Student: The target is a bacterial Cupin 2 conserved barrel domain protein.

Target sequence: MELLTSDHFVRLANPGVESWQLLSPHNSASTRLTITRVVLAPGAEQPRHVHAASEQVWVAVAGQGTLLLADGALAGFAAGQVARFADGEVHGLRNTCAEPFVYLSVTSPPLDFSDAYRERA

Starting minibinder sequence: SETEEQRRERIRRAVRRIRRYFRSMSSEEKEEALSRLSRRDRRRARRLFEELEEVPEDDDEEYFRLAAILHRILFARYP

Here is the predicted structure of the unmutated complex.
């Protein structure tokens, strides 16, 4: 059993998007998952992207926003909802509201997002 | 655990989505995605885009392998 606290979390930052890698193979004995808490500031966007080799699940915790999907499709995404993206499924997110949007991202198989951020610290 | 048949089917579906995604990207959209990268990573990503175009339509495994590398470069910052 592992209990991780803020001392174990890895902070990741982009303009308008602050993230904490809560659990991954990098900071734990886990081999199956990465969990990230993501905060989008008002007006911030994660552009449309894919993860080729991982399923990803977003659990909306606070606020509301707009999913950016394949072929220009849009959908609402708000606290209390769960979105699942299969391997290679297009996903992005825009916060069009005045409050922060917070979600948990669960990635399986795991990805170590901190590698990309270490080069850009 | 996942069987080999289940794995092949998952990869086939993923490759179908990924090919559609990349074929739908305009030159402007590709350049915008590349502009967010370091110079080194931008060169690597351009080469991978070219390599993906050369993969035969029926070679899902090779396409998936290259696409996974490219997506880690392009989208490593989007958890």
């Amino acid at each position: 059993m592992e209990l991780l606290t803020s001392d174990h979390f890895v902070r990741l930052a982009n303009p308008g998007v602050e993230s904490w890698q809560l659990l991954s193979p990098h900071n734990s004995a886990s081999t199956r998952l990465t969990i990230t808490r993501v905060v989008l500031a008002p007006g911030a966007e994660q552009p449309r992207h894919v993860h080729a080799a991982s399923e990803q699940v977003w659990v909306a915790v606070a606020g509301q926003g707009t999913l950016l999907l394949a072929d220009g499709a849009l959908a609402g995404f708000a606290a209390g909802q769960v979105a699942r993206f299969a391997d290679g499924e297009v996903h992005g997110l825009r916060n069009t509201c005045a409050e922060p949007f917070v979600y948990l991202s669960v990635t399986s198989p795991p990805l170590d997002f901190s590698d990309a951020y270490r080069e850009r610290a | 655990s996942e069987t080999e048949e289940q794995r092949r089917e998952r990869i086939r579906r993923a490759v179908r989505r990924i090919r559609r995604y990349f074929r739908s990207m305009s030159s402007e959209e590709k350049e915008e995605a590349l502009s967010r990268l370091s110079r080194r990573d931008r060169r690597r990503a351009r080469r991978l885009f070219e390599e993906l175009e050369e993969v035969p339509e029926d070679d899902d495994e090779e396409y998936f392998r290259l696409a996974a590398i490219l997506h880690r470069i392009l989208f490593a910052r989007y958890p």

Tutor: Structures and binding changes alike are computed, not measured, with each outcome reflecting how a model rates that variant's interface.

Student: What happens with phenylalanine in place of Pro79, the binder's terminal loop residue, which rests against target Thr36, Val38 and Phe113?

Tutor: It scores level with the starting design, which remains the incumbent. The ring keeps those partners and reaches others, including target Leu12, Val17 and Tyr117, while binder Tyr21 loses a hydrogen bond. Broader packing alone seems insufficient here.

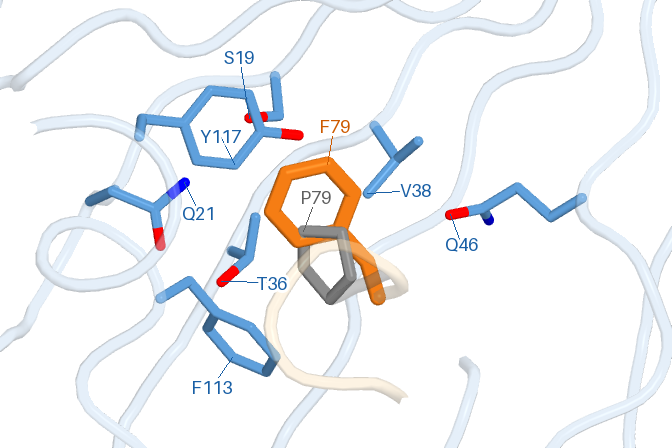
Phenylalanine (orange) in place of Pro79 (gray), with target residues including Thr36, Val38, Phe113 and Tyr117 in blue. Each close-up shows one of several predicted models, with close polar atoms joined by dashes; the text goes by what most predictions agree on, which may be fewer bonds.

Student: And threonine in place of His71, which lies against target Val50 and Ala52 from the binder's fourth helix?

Tutor: The predicted effect is strongly positive, and this becomes the incumbent. Threonine keeps both contacts and hydrogen-bonds to the backbone of target Ala52, although binder Tyr21 loses its bond to target Arg48. A short side chain bearing a hydroxyl probably fits this target loop more snugly.

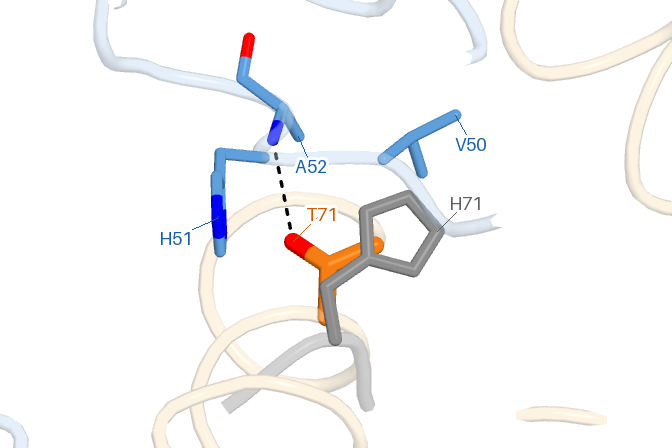
Threonine in place of His71, beside target Val50, His51 and Ala52.

Student: What about glutamate in place of Arg47, in the binder's third helix, with no lasting target contact?

Tutor: The prediction hardly moves, so arginine stays. Glutamate finds no partner either.

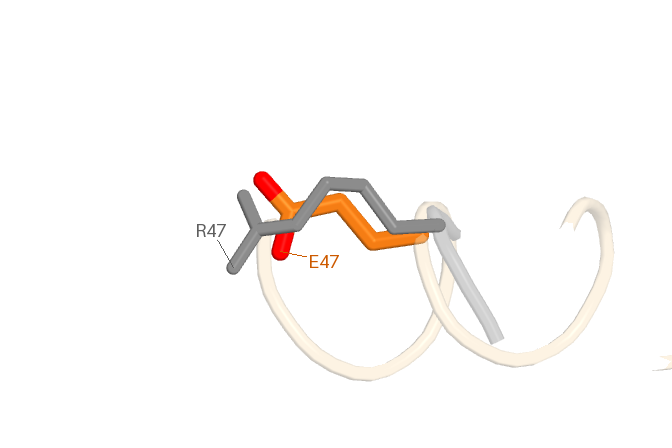
Glutamate in place of Arg47, with no target residue nearby.

Student: Binder loop residue Arg77 makes a backbone hydrogen bond to target Tyr117 but sits near the similarly charged target Arg120. How does asparagine in place of Arg77 fare?

Tutor: It ties with the incumbent and is dropped. Asparagine only grazes target Leu12, Asn14 and Ala116, so relief from repulsion may be offset by the lost bond.

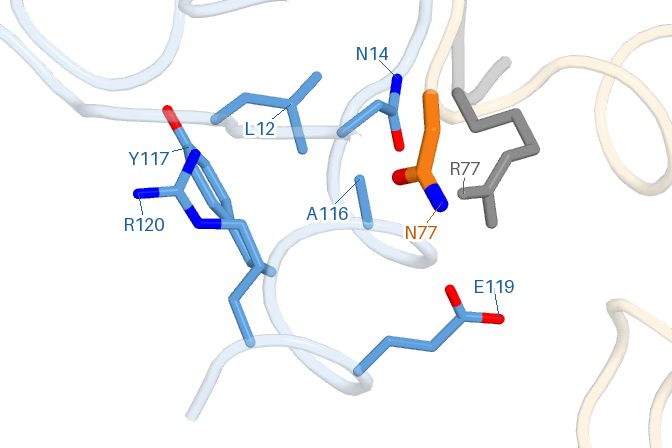
Asparagine in place of Arg77, near target Asn14, Ala116, Tyr117 and Arg120.

Student: And lysine in place of Arg8, a first-helix binder residue that doesn't consistently touch the target?

Tutor: That is computed to be neutral and isn't kept. Lysine preserves the charge and also stays off the interface.

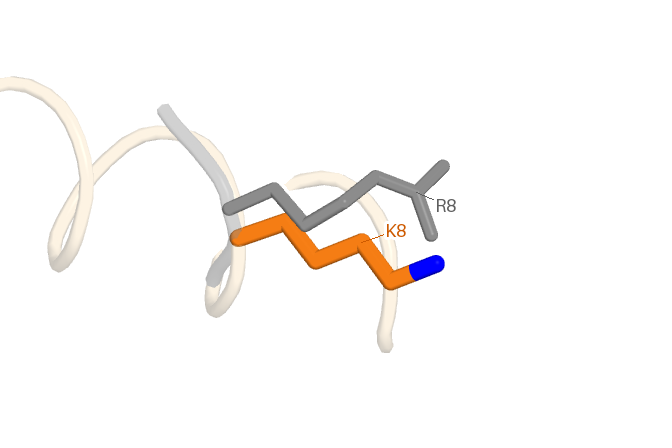
Lysine in place of Arg8, with no target residue in range.

Student: In the same helix, what about valine in place of Ile18, which touches target Ala52 and Gly88?

Tutor: This design scores above the incumbent and replaces it. Valine touches only Ala52; meanwhile binder Arg72 meets target Leu111, and binder Phe64 leaves Ala52. The smaller side chain may let the helices settle differently, though the contacts offer no clear explanation.

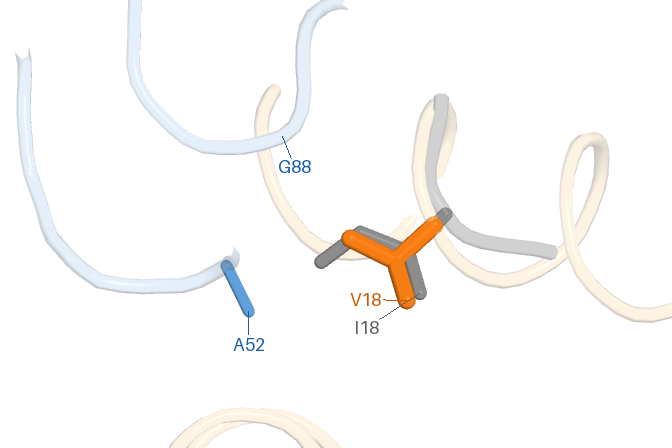
Valine in place of Ile18, beside target Ala52 and Gly88.

Student: What does histidine in place of Phe64 do, where the binder's fourth helix leans on target Ala53?

Tutor: The predicted effect is negligible, and phenylalanine remains. Histidine holds that contact and hydrogen-bonds to the backbone of target Ala52, so an extra bond to this loop apparently isn't enough.

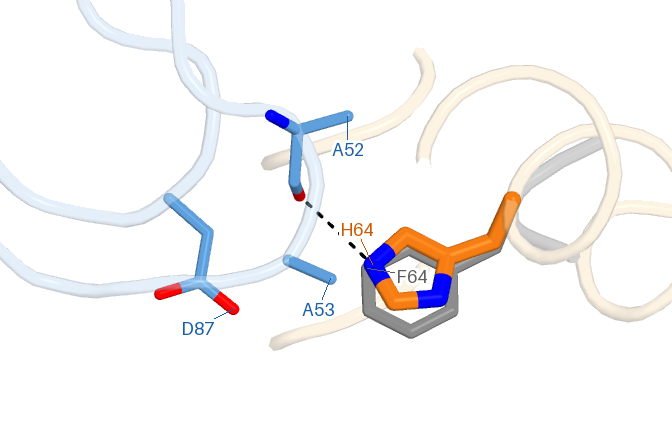
Histidine in place of Phe64, near target Ala52, Ala53 and Asp87.

Student: How about tryptophan in place of Thr71, the binder residue that touches target Val50 and bonds to Ala52?

Tutor: It scores far below the incumbent, so threonine stays. Tryptophan hydrogen-bonds to target Val50 and His51 and reaches Leu111 and Phe113, but abandons Ala52, and binder Tyr21 loses target His49. Its bulk probably shifts the helix out of a close fit.

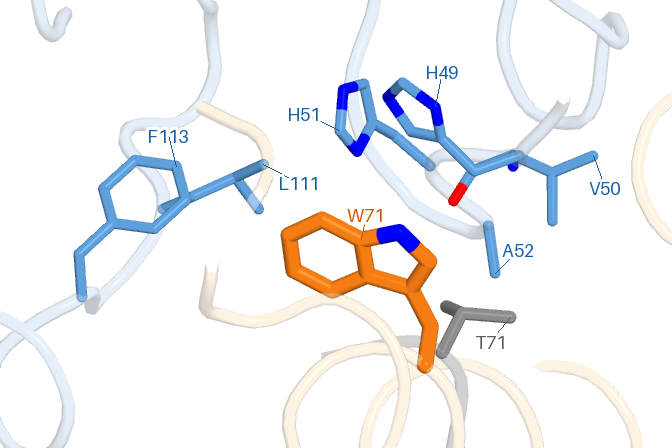
Tryptophan in place of Thr71, among target Val50, His51, Ala52, Leu111 and Phe113.

Student: And leucine in place of Ala76, in the binder's terminal loop, where alanine just brushes target Phe113 and Ala116?

Tutor: The two designs score about alike, and alanine is retained. Leucine spreads over both residues and target Leu111, Asp112 and Asp115, but binder Tyr21 and Arg72 lose contacts, perhaps cancelling the gain.

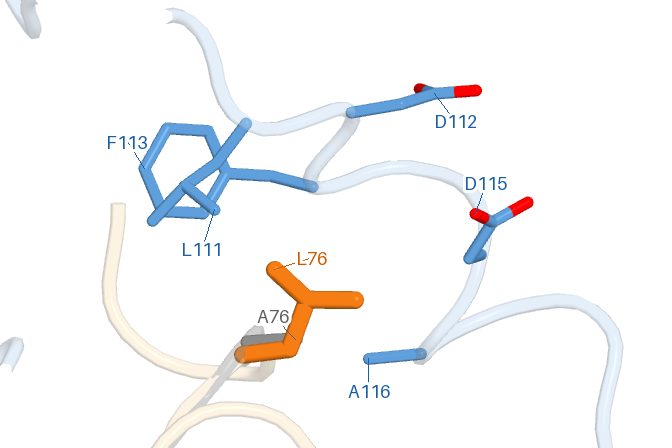
Leucine in place of Ala76, beside target Leu111, Asp112, Phe113, Asp115 and Ala116.

Student: What about tyrosine in place of Phe75, in the binder's fourth helix, against target His49 and Val50?

Tutor: No real change is predicted, so it isn't adopted. The ring keeps the same partners, and the hydroxyl appears to add nothing.

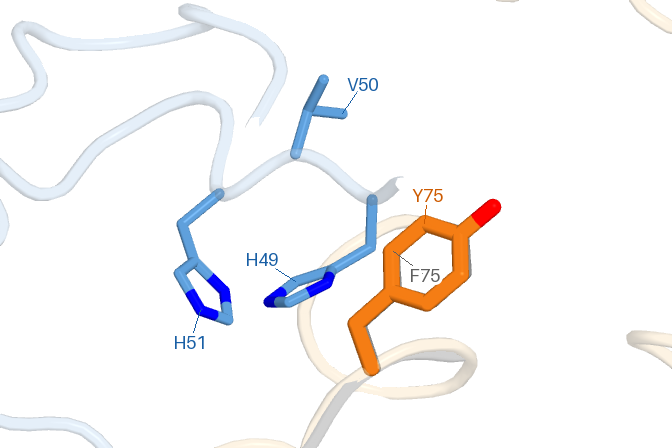
Tyrosine in place of Phe75, beside target His49, Val50 and His51.

Student: Arg20, in the binder's first helix, forms a salt bridge with target Asp71. What follows from glutamate in place of Arg20?

Tutor: The mutation is computed to be neutral, and the incumbent stands. The bridge gives way to neighboring negative charges, so the contacts don't explain the tolerance; water may screen this pair.

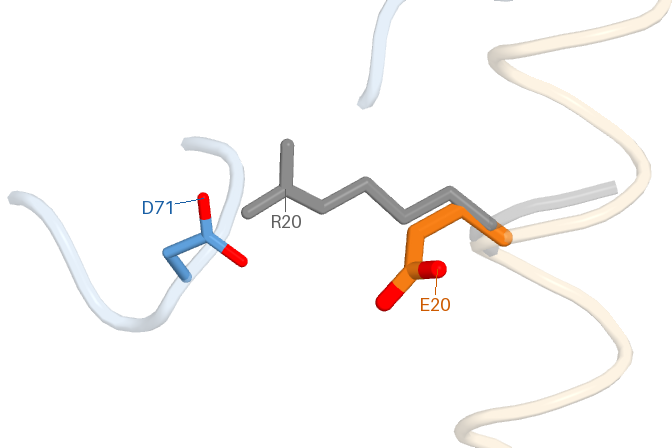
Glutamate in place of Arg20, near target Asp71.

Student: And tryptophan in place of Arg10, in that same helix, which lies along target Asp87 in a salt bridge?

Tutor: That is computed to be unfavorable, and arginine stays. Tryptophan still touches Asp87 and hydrogen-bonds to it, but a neutral donor probably can't replace the charge attraction.

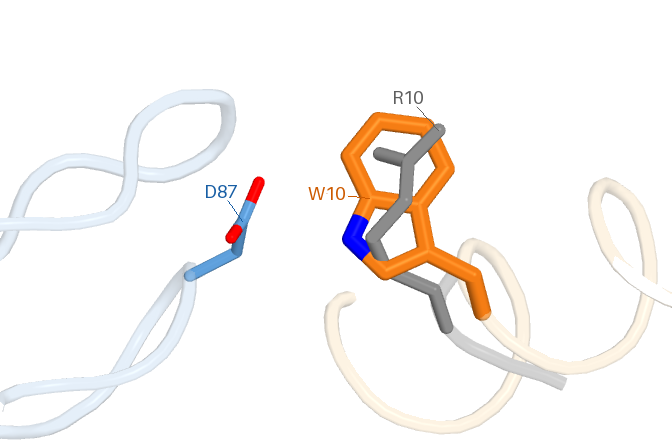
Tryptophan in place of Arg10, beside target Asp87.

Student: What about lysine in place of Arg36, in the binder's second helix, without a regular target partner?

Tutor: It scores on a par with the incumbent and is set aside. Lysine likewise forms no persistent contact.

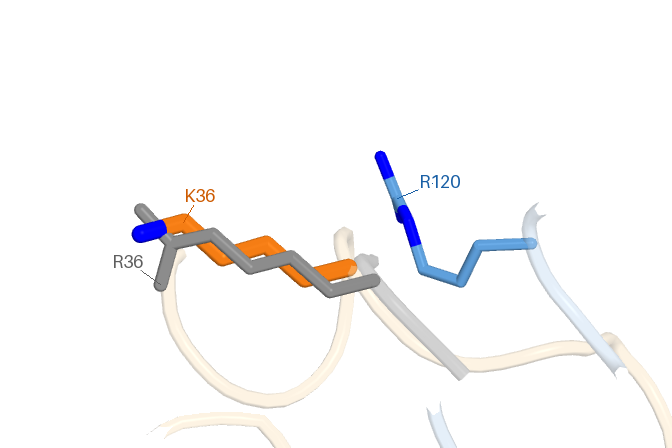
Lysine in place of Arg36, with target Arg120.

Student: How does valine in place of Pro79 do? The binder's proline currently touches target Thr36 and Phe113, with a backbone hydrogen bond to target Tyr103.

Tutor: The prediction is essentially unchanged, so proline stays. Valine covers target Thr36, Val38 and Phe113, and its backbone bonds to target Gln46 and His49 instead. As with phenylalanine, a different nonpolar group seems to bring no net benefit.

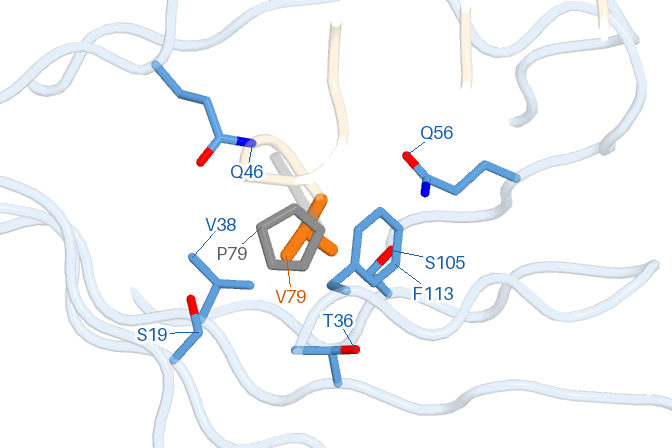
Valine in place of Pro79, among target Thr36, Val38, Gln46 and Phe113.

Student: And aspartate in place of Arg77? That binder loop residue now hydrogen-bonds to target Asn14 and Tyr117, still near target Arg120.

Tutor: It scores about even and isn't carried forward. Aspartate forms a salt bridge with Arg120 but gives up those hydrogen bonds, plausibly an equal trade.

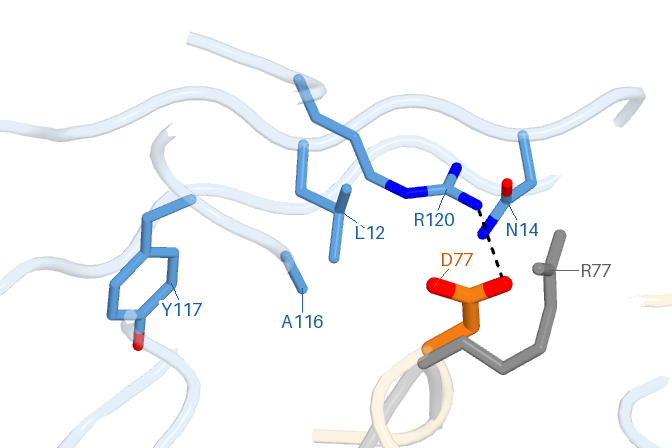
Aspartate in place of Arg77, near target Asn14, Tyr117 and Arg120.

Student: What of tyrosine in place of Arg42, a third-helix binder residue with no stable hold on the target?

Tutor: The predicted effect is neutral, leaving the incumbent in place. The ring doesn't engage the target either.

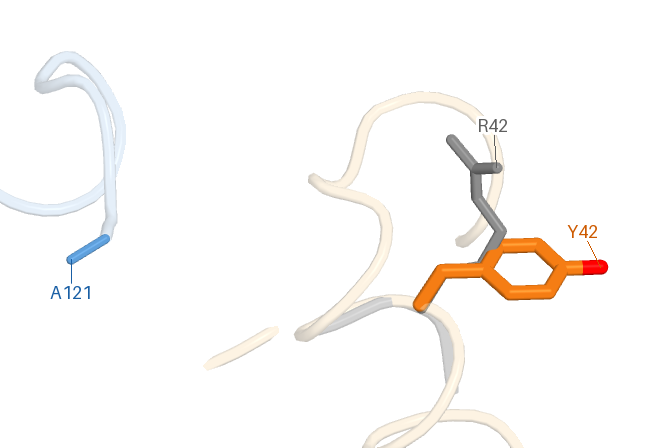
Tyrosine in place of Arg42, with target Ala121.

Student: And tyrosine in place of Ala67, where the binder's fourth helix lightly touches target Ala52?

Tutor: The predicted effect is strongly negative, so alanine stays. Tyrosine presses on Ala52 and bonds to its backbone, but binder Val18 loses its contact there and binder Thr71 its hydrogen bond. The large ring likely wedges its neighbors away.

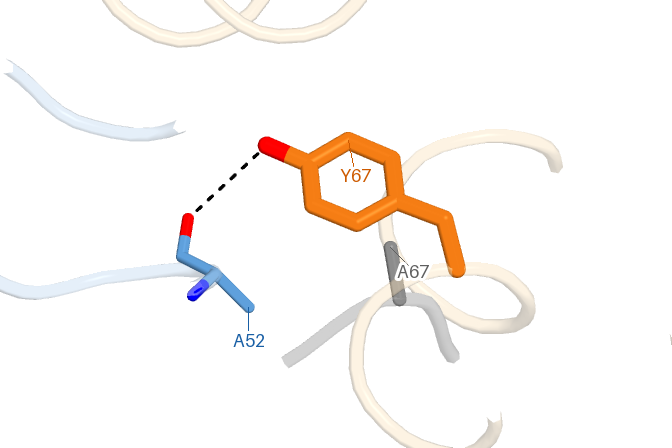
Tyrosine in place of Ala67, beside target Ala52.

Student: What about glutamine in place of Pro79, where the binder's tail meets target Thr36, Phe113 and Tyr103?

Tutor: It is computed to be favorable and becomes the incumbent. Glutamine hydrogen-bonds to target Thr36 and Ser105 while lying against Val38 and Phe113, and its backbone bonds to target His49, His51, Gln56 and His91. Since phenylalanine and valine make no difference, the likely advantage is an amide that pairs with the hydroxyls on the target's strands.

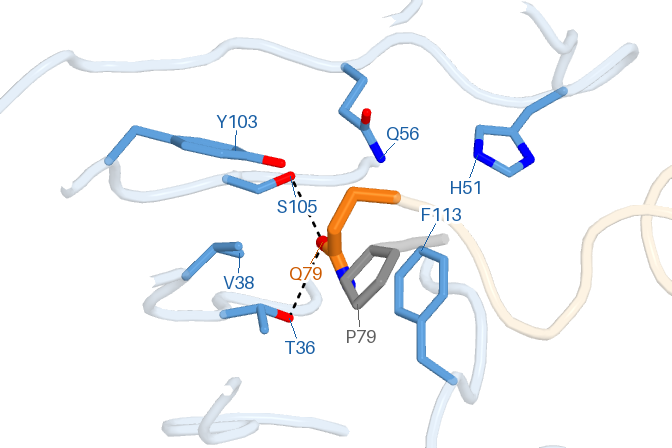
Glutamine in place of Pro79, among target Thr36, Val38, His51, Gln56, Ser105 and Phe113.

Student: Which design is best overall?

Tutor: The one carrying Val18, Thr71 and Gln79, which scores far above the start and has a confidently predicted interface.

Its sequence: SETEEQRRERIRRAVRRVRRYFRSMSSEEKEEALSRLSRRDRRRARRLFEELEEVPEDDDEEYFRLAAILTRILFARYQ

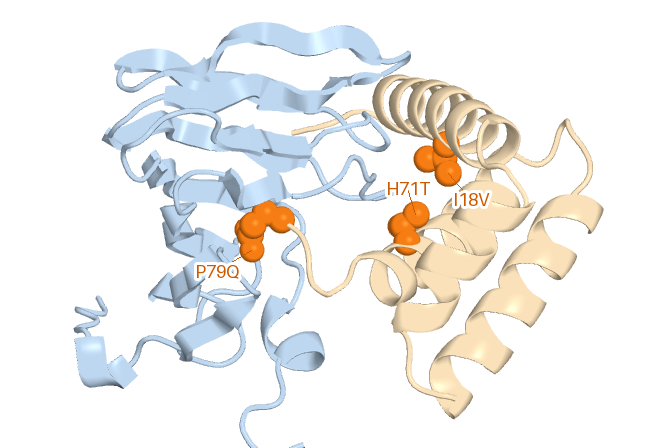
The whole final complex, with the target pale blue, the binder pale orange and the side chains that differ from the start as orange spheres.

Student: So what does this target want from a binder?

Tutor: The predictions favor compact side chains around target Val50 and Ala52: valine at binder position 18, alanine at 67, and threonine at 71 with its bond to the target backbone. They also favor a polar amide at binder position 79, reaching target Thr36 and Ser105, and a positive charge at 10, facing target Asp87. The binder's aromatic Tyr21, Phe75 and Tyr78 cover the loop around target His49, though these designs don't establish how much each contributes.

Avoid bulky rings at binder positions 67 and 71, and avoid trading away the Arg10 salt bridge. Extra nonpolar packing in the tail and mutations away from the interface bring no predicted gain in binding.